# Mutating a minibinder against alkylmercury lyase

The binder covered a largely helical surface on alkylmercury lyase from a Nitrospirota bacterium. A helix near the target's N-terminus offered leucines and methionines among polar side chains, and a strand and further helices from its C-terminal part lay alongside. The 84-residue minibinder met this surface mainly with its first and third helices.

Target sequence: MITRRELVRNENLMQQTQIVLLNQLADMIAGLLPALSDNERRVSLKLYRLLAHGSPVAAEQIAQTLNIPLAIVKNILDGWPGVYYNNEGLITGYWGLSISKAGHRFEVDGVELSTWCAWDTLFIPAIIGKTAHVETTCPVTKETISLTVWPDGIRSVAPPDIHVSFVTPDAGKFNEDIINNFCHLVYFFSSKEAASQWASEHEGTFTLTLDEAFELGGRKNEMQYKNILGA

Starting binder: NEERRREFEAKLLRLEIIVAQIMRGNAPEYRGTEALDAFLAEMRDLLEDFGEFIDENPDNPKAPEERKRYDILLEVYEALLRAR

Predicted structure:
Amino acid sequence: MITRRELVRNENLMQQTQIVLLNQLADMIAGLLPALSDNERRVSLKLYRLLAHGSPVAAEQIAQTLNIPLAIVKNILDGWPGVYYNNEGLITGYWGLSISKAGHRFEVDGVELSTWCAWDTLFIPAIIGKTAHVETTCPVTKETISLTVWPDGIRSVAPPDIHVSFVTPDAGKFNEDIINNFCHLVYFFSSKEAASQWASEHEGTFTLTLDEAFELGGRKNEMQYKNILGA
Amino acid sequence: NEERRREFEAKLLRLEIIVAQIMRGNAPEYRGTEALDAFLAEMRDLLEDFGEFIDENPDNPKAPEERKRYDILLEVYEALLRAR
């Protein structure tokens, strides 16, 4: 028979294990991204914030706004994976955010955007300093999933027990093709049961609750941007 | 040894993911006695090796974090043994 003290200890141990897991996941994911210099962090933040307006972004806009020489900005952008361009050489997507209307619906200040995967919707609002309205579909139940993501929290969650799929990190695969090895396996699920069913069919995946996935995104942002998000 | 640290980090993370799934009841593949016993043996061996690595590298700036990580995983290991 399990005593009250054993139940509390087991709950505390589960919570401690979860904290360690989220820290280690965030550290691994941040470590797979290039370390960002001060200028690279400023360019990264500005790029996200300009894309959030819904128009393609020119490197010239970034250079002028930040007062950084254009050649340096172009060299930074050319060195980054996950930057996508249209036929005119303007940026249309950057690390999970896209101005297209495909993927996960991500609405900011009345502008219709999209994200590459479910997790992007949880960490990008803090980067852009704006609230986002998210709508997508559970791949198992086909139910509509909706939530409002603030820089510091989640509101208006429907249905109430959303879970998020993730891929166990494998640095070799991430370095070769991060989008295919991570992003296209990260979904929202309308319930724990739907997430568990999906994960049982996709080896190398695991699931987190919505709150855990949001916390993971916050930890990744802190490691990636340090303290300049408020600037 | 930088290469050895990277190997521990990868193995520990995989182990922590599996443990979290087991503790949530999301790992049916570990409900069988044989599969759980094999996992616990792997976990024990890794923790022994990691503990030695920590002790051999007292000047590592991450040693306090590593010891906390070790202590939590050891307590989980013992809890899973009791529940087996």

All structures and binding outcomes here were computed, and none was measured experimentally. Each variant was made from, and compared with, the best design so far, called the template.

## Asn26 to Gln

Binder Asn26, in the loop after the first helix, rested against target Lys192. With Gln there, predicted binding was essentially unchanged. The longer amide kept that contact and added hydrogen bonds to target Ser196 and Thr207, perhaps gaining little over bonds to water. The starting design remained the template.

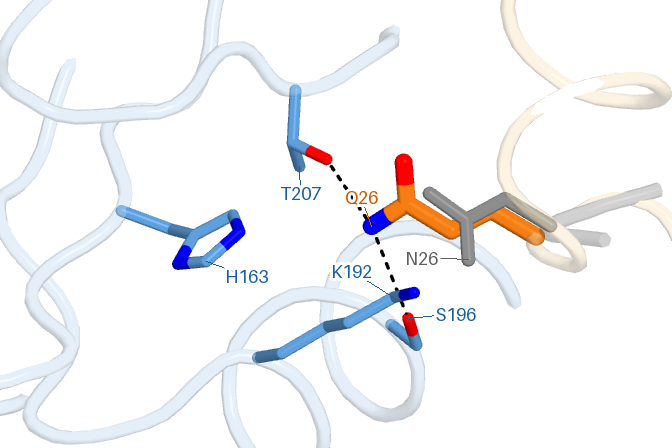
Asn26 to Gln near target Lys192, Ser196 and Thr207, with the old side chain gray, the new one orange and target residues blue. These views use one predicted model apiece and draw its polar contacts as dashes; the description keeps to bonds found in a majority of the models.

## Ile17 to Phe

In the binder's first helix, Ile17 lay against target Phe206. Predicted binding fell sharply with Phe, and the complex could not be modelled reliably. The ring may have been too bulky for the space, and the mutation was dropped.

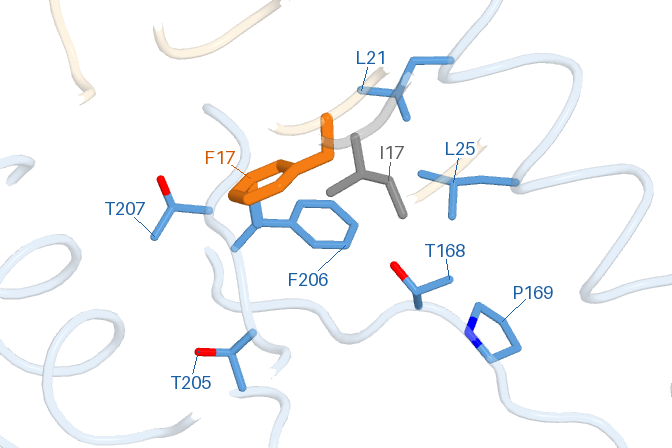
Ile17 to Phe among target Leu21, Leu25, Thr168 and Phe206.

## Asn26 to Arg and Ala79 to Tyr

Binder Asn26 touched target Lys192, while Ala79, in the third helix, only grazed target Leu13. This pair improved predicted binding and became the template.

Arg26 formed a salt bridge with target Glu212, and Tyr79 lay against target Asn10 and Leu13. Binder Ala10, Glu16 and Ile17 also gained contacts with target Ala171, Val20 and Leu21, respectively. Charge pairing and the ring's broader surface were both plausible causes, but neither mutation was tested alone.

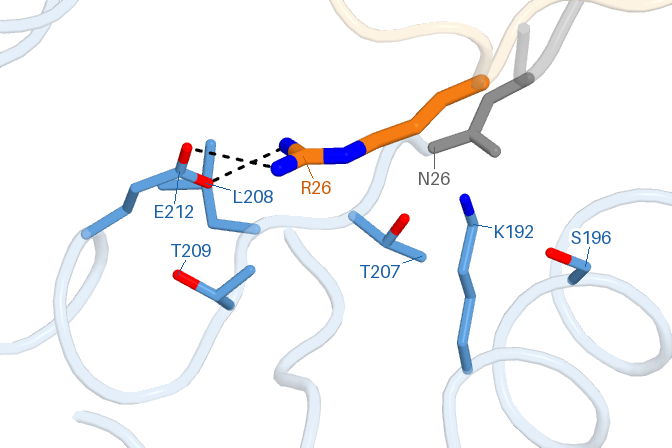
Asn26 to Arg beside target Lys192, Thr207 and Glu212.

## Arg26 to Asp and Glu75 to Tyr

Binder Arg26 paired with target Glu212; Glu75, in the third helix, paired with target Arg9 and touched target Leu13. The variant showed a large reduction in predicted binding, had no dependable placement, and was discarded. Both salt bridges were forfeited, and Asp could have repelled target Glu212, though the two effects could not be separated.

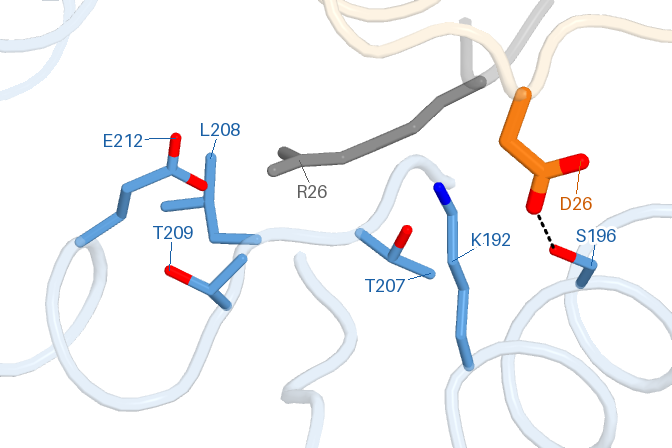
Arg26 to Asp near target Lys192, Thr209 and Glu212.

## Met23 to Pro and Arg24 to Lys

Near the end of the binder's first helix, Met23 contacted target Leu13 and Met14, and Arg24 also touched that methionine. Predicted binding was greatly reduced, leaving the pose uncertain and the template as it was. Proline lacks the backbone NH that a helix uses and may have distorted this turn, although Lys could also have contributed.

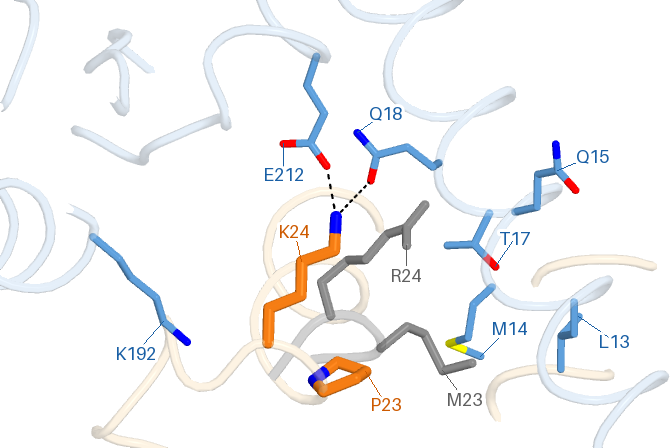
Met23 to Pro and Arg24 to Lys facing target Leu13, Met14, Thr17 and Gln18.

## Leu13 to Ala

Binder Leu13, in the first helix, nestled among target Gln24, Leu25, Met28 and Pro169. Shortening it to Ala cut predicted binding severely, and no trustworthy complex emerged. A methyl group probably left this mostly nonpolar patch underfilled. Leu was kept.

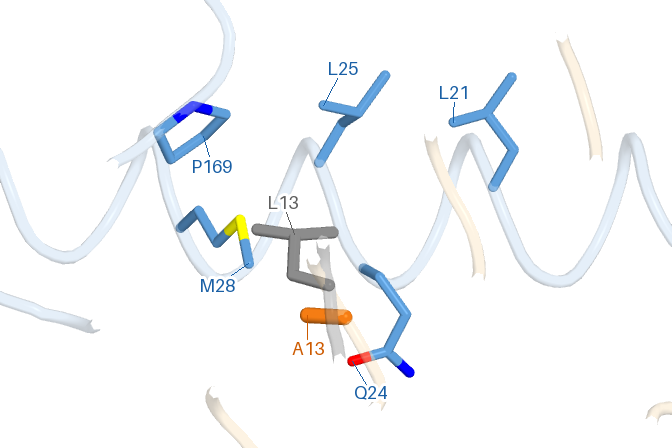
Leu13 to Ala against target Gln24, Leu25, Met28 and Pro169.

## Val76 to Lys

From the binder's third helix, Val76 touched target Leu13. Lys brought a steep drop in predicted binding, with no reliable docking, and was rejected. Placing a charge against a leucine was likely costly, since the amine would lose water without gaining a partner.

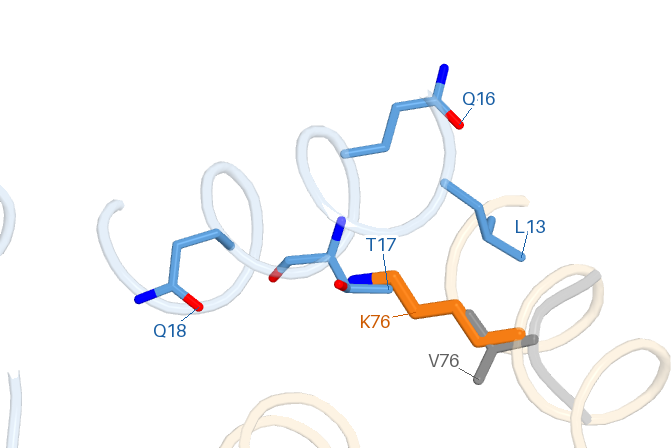
Val76 to Lys, overlaid on the template's pose, near target Leu13, Gln16 and Thr17.

## Leu13 to Gln and Glu65 to Asp

Binder Leu13 occupied the patch around target Leu25 and Met28, whereas Glu65, in the third helix, scarcely reached target Gln24. Predicted binding was much reduced, the placement was doubtful, and neither mutation was kept. A polar amide among nonpolar neighbors seemed the likelier cause, but Asp was not cleared.

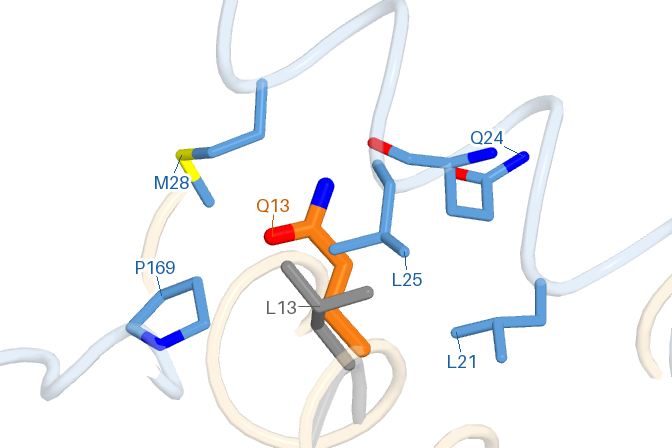
Leu13 to Gln, overlaid on the template's pose, beside target Gln24, Leu25, Met28 and Pro169.

## Leu13 to Met

This mutation put an unbranched nonpolar chain where binder Leu13 met target Gln24, Leu25, Met28 and Pro169. Predicted binding dropped steeply, without a credible pose, so Leu stayed. Together with the Ala result, this suggested that the patch required leucine's branched shape as well as its hydrophobicity.

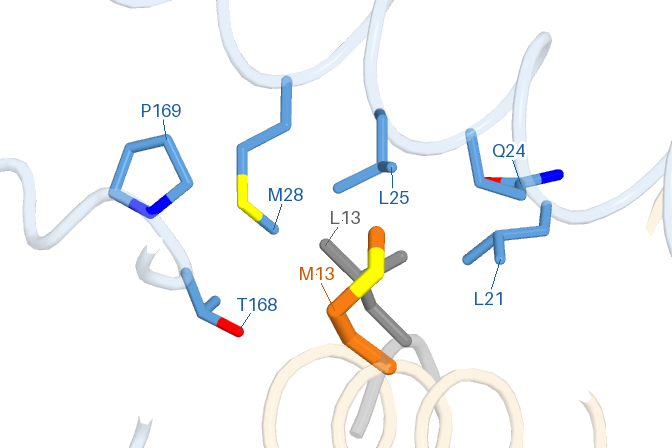
Leu13 to Met among target Gln24, Leu25, Met28 and Pro169.

## Ala20 to Leu and Arg69 to His

Binder Ala20, in the first helix, touched target Leu21. Arg69, in the third, lay along target Gln24 and hydrogen-bonded to it. The pair reduced predicted binding and was not adopted.

Leu20 reached target Thr17, Gln18 and Leu21, while His69 touched target Val20 in place of Gln24. Binder Arg24 gained a backbone hydrogen bond with target Lys192, and binder Val19 lost contact with target Thr17. Losing the arginine's hydrogen bond may have outweighed the added packing, but neither mutation was isolated.

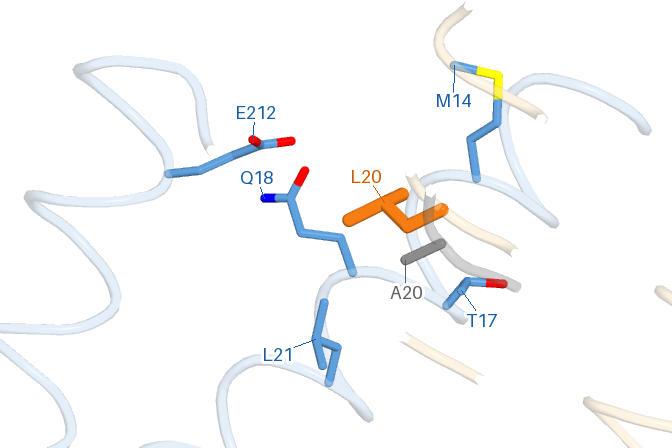
Ala20 to Leu facing target Thr17, Gln18 and Leu21.

## Leu13 to Trp and Ile17 to Phe

Binder Leu13 sat by target Leu25 and Met28, and Ile17, one turn along, by target Leu21, Thr168 and Phe206. The two aromatics greatly reduced predicted binding, gave no convincing complex, and were discarded. Crowding was plausible, but Phe17 alone had caused a large loss earlier, so the effect of Trp remained unknown.

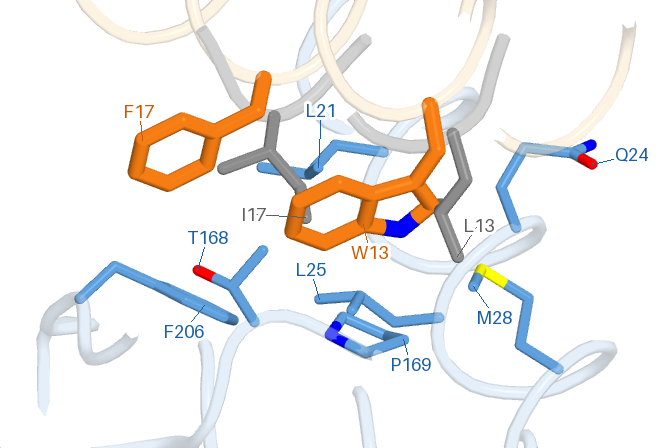
Leu13 to Trp and Ile17 to Phe near target Leu21, Leu25, Met28 and Phe206.

## Ile17 to Val and Met23 to Ile

Binder Ile17 contacted target Leu21, Thr168 and Phe206, and Met23 covered target Leu13 and Met14. A large loss of predicted binding followed, with the arrangement unresolved, and the template stood. Both replacements had shorter reach, so either could have loosened the nonpolar packing.

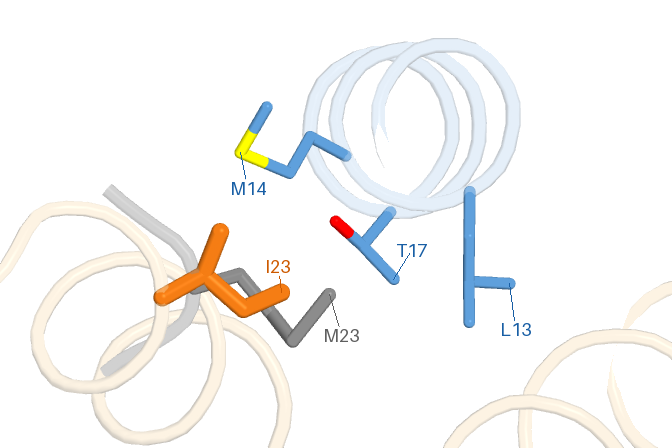
Met23 to Ile, overlaid on the template's pose, beside target Leu13, Met14 and Thr17.

## Glu7 to Gly and Ile17 to Asn

In the binder's first helix, Glu7 only brushed target Ala171, while Ile17 sat between target Leu21 and Phe206. Predicted binding was far weaker, no pose could be trusted, and both mutations were dropped. Asn probably suited the nonpolar surroundings poorly, and Gly may have destabilized the helix.

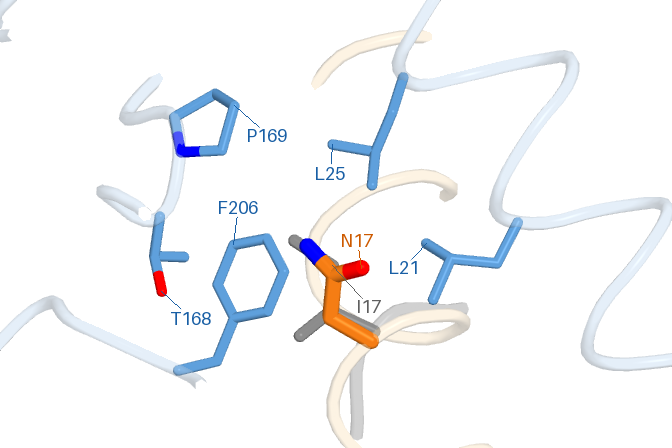
Ile17 to Asn, overlaid on the template's pose, among target Leu21, Thr168 and Phe206.

## Leu13 to Asn and Arg26 to Met

Binder Leu13 filled the patch at target Leu25 and Met28, and Arg26 bridged to target Glu212. This combination sharply reduced predicted binding, lacked a dependable pose, and was set aside. Met could not form the salt bridge, but the sensitivity of binder position 13 suggested that Asn alone might have explained the loss.

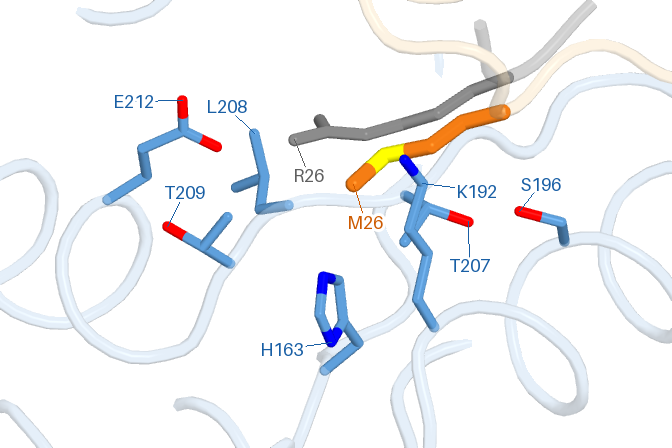
Arg26 to Met near target Lys192, Thr207 and Glu212.

## Ala10 to Thr and Ile17 to Glu

Binder Ala10, in the first helix, touched target Ala171, and Ile17 met target Leu21, Thr168 and Phe206. Predicted binding declined greatly and the docking was unreliable, so the template was retained. Burying a carboxylate at binder position 17 was the likelier penalty, though the bulkier Thr may have added to it.

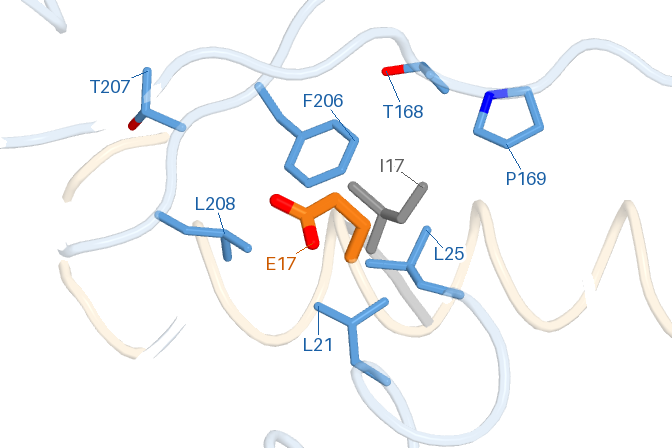
Ile17 to Glu, overlaid on the template's pose, near target Leu21, Thr168 and Phe206.

## Ala20 to Tyr

Binder Ala20 offered only a methyl group to target Leu21. With Tyr, predicted binding improved greatly, and this variant became the template.

Tyr20 lay against target Thr17, Gln18, Leu21 and Glu212, and hydrogen-bonded to that glutamine and glutamate. Binder Gln21 gained a hydrogen bond to target Thr207, Met23 a contact with target Thr17, and Arg24 a backbone hydrogen bond with target Lys192. Contacts of binder Ala10, Glu16 and Ile17 with target Ala171, Val20 and Leu21, respectively, were lost.

This mutation alone accounted for the gain. The ring probably filled spare room while its hydroxyl engaged polar partners, something the side chain of Leu20 could not have done.

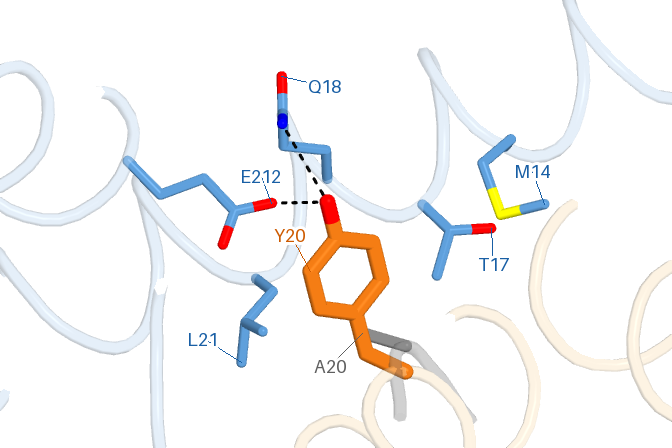
Ala20 to Tyr among target Thr17, Gln18, Leu21 and Glu212.

## Glu29 to Gln and Glu52 to Arg

Binder Glu29, in the loop, skimmed target Ser200, and Glu52, in the second helix, had no consistent target contact. Predicted binding stayed about the same, and the template was kept.

Binder Gln29 and Pro28 now touched target Ser200, while Arg52 still had no regular partner. Binder Arg26 gained a hydrogen bond to the backbone of target Thr207, and Arg69 lost its bond to target Gln24. These peripheral changes may have been minor or may have cancelled out.

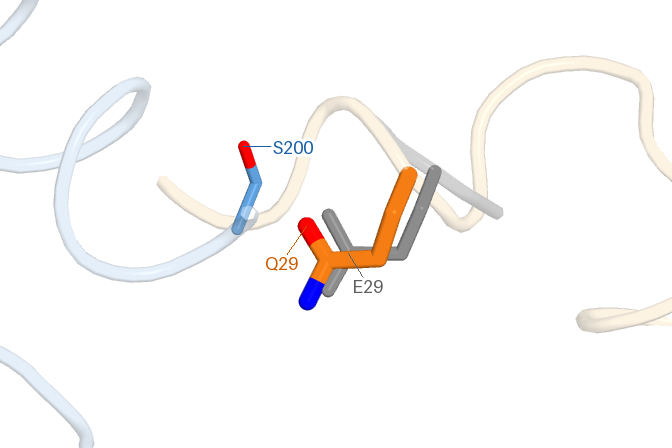
Glu29 to Gln beside target Ser200.

## The best design

The best design carried Ala20 to Tyr, Asn26 to Arg and Ala79 to Tyr. Its predicted binding was greatly improved over the start, and its interface was modelled with confidence.

Final binder: NEERRREFEAKLLRLEIIVYQIMRGRAPEYRGTEALDAFLAEMRDLLEDFGEFIDENPDNPKAPEERKRYDILLEVYEYLLRAR

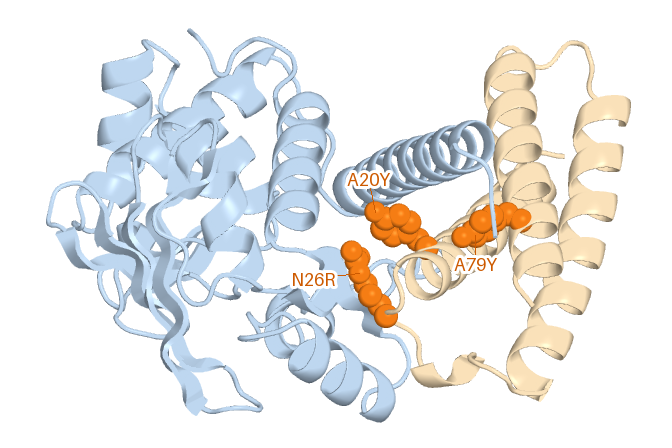
The final complex, with the target pale blue, the binder pale orange and side chains that differ from the start as orange spheres.

## What the target wanted

The predictions favored closely fitted aliphatic side chains on the binder's first helix: Leu13 against target Leu25, Met28 and Pro169, and Ile17 against target Thr168 and Phe206. Every variant altering either lost heavily in predicted binding. The clearest single gain came from binder Tyr20, which combined a broad ring with hydrogen bonds to target Gln18 and Glu212.

Around target Leu13, the predictions favored nonpolar cover from binder Met23, Val76 and Tyr79. They also favored binder Arg26 opposite target Glu212 and Arg69 beside target Gln24. Of these, only Val76 was mutated alone, so support for the rest was weaker. Binder Gln21 and Arg24 added hydrogen bonds to target Thr207 and Lys192, though their worth was not isolated.

The predictions argued against changing size or shape at binder positions 13 and 17, placing charged or polar groups on the nonpolar patches, and probably putting proline in the first helix. Extra contacts from glutamines in the binder's loop brought no clear predicted benefit.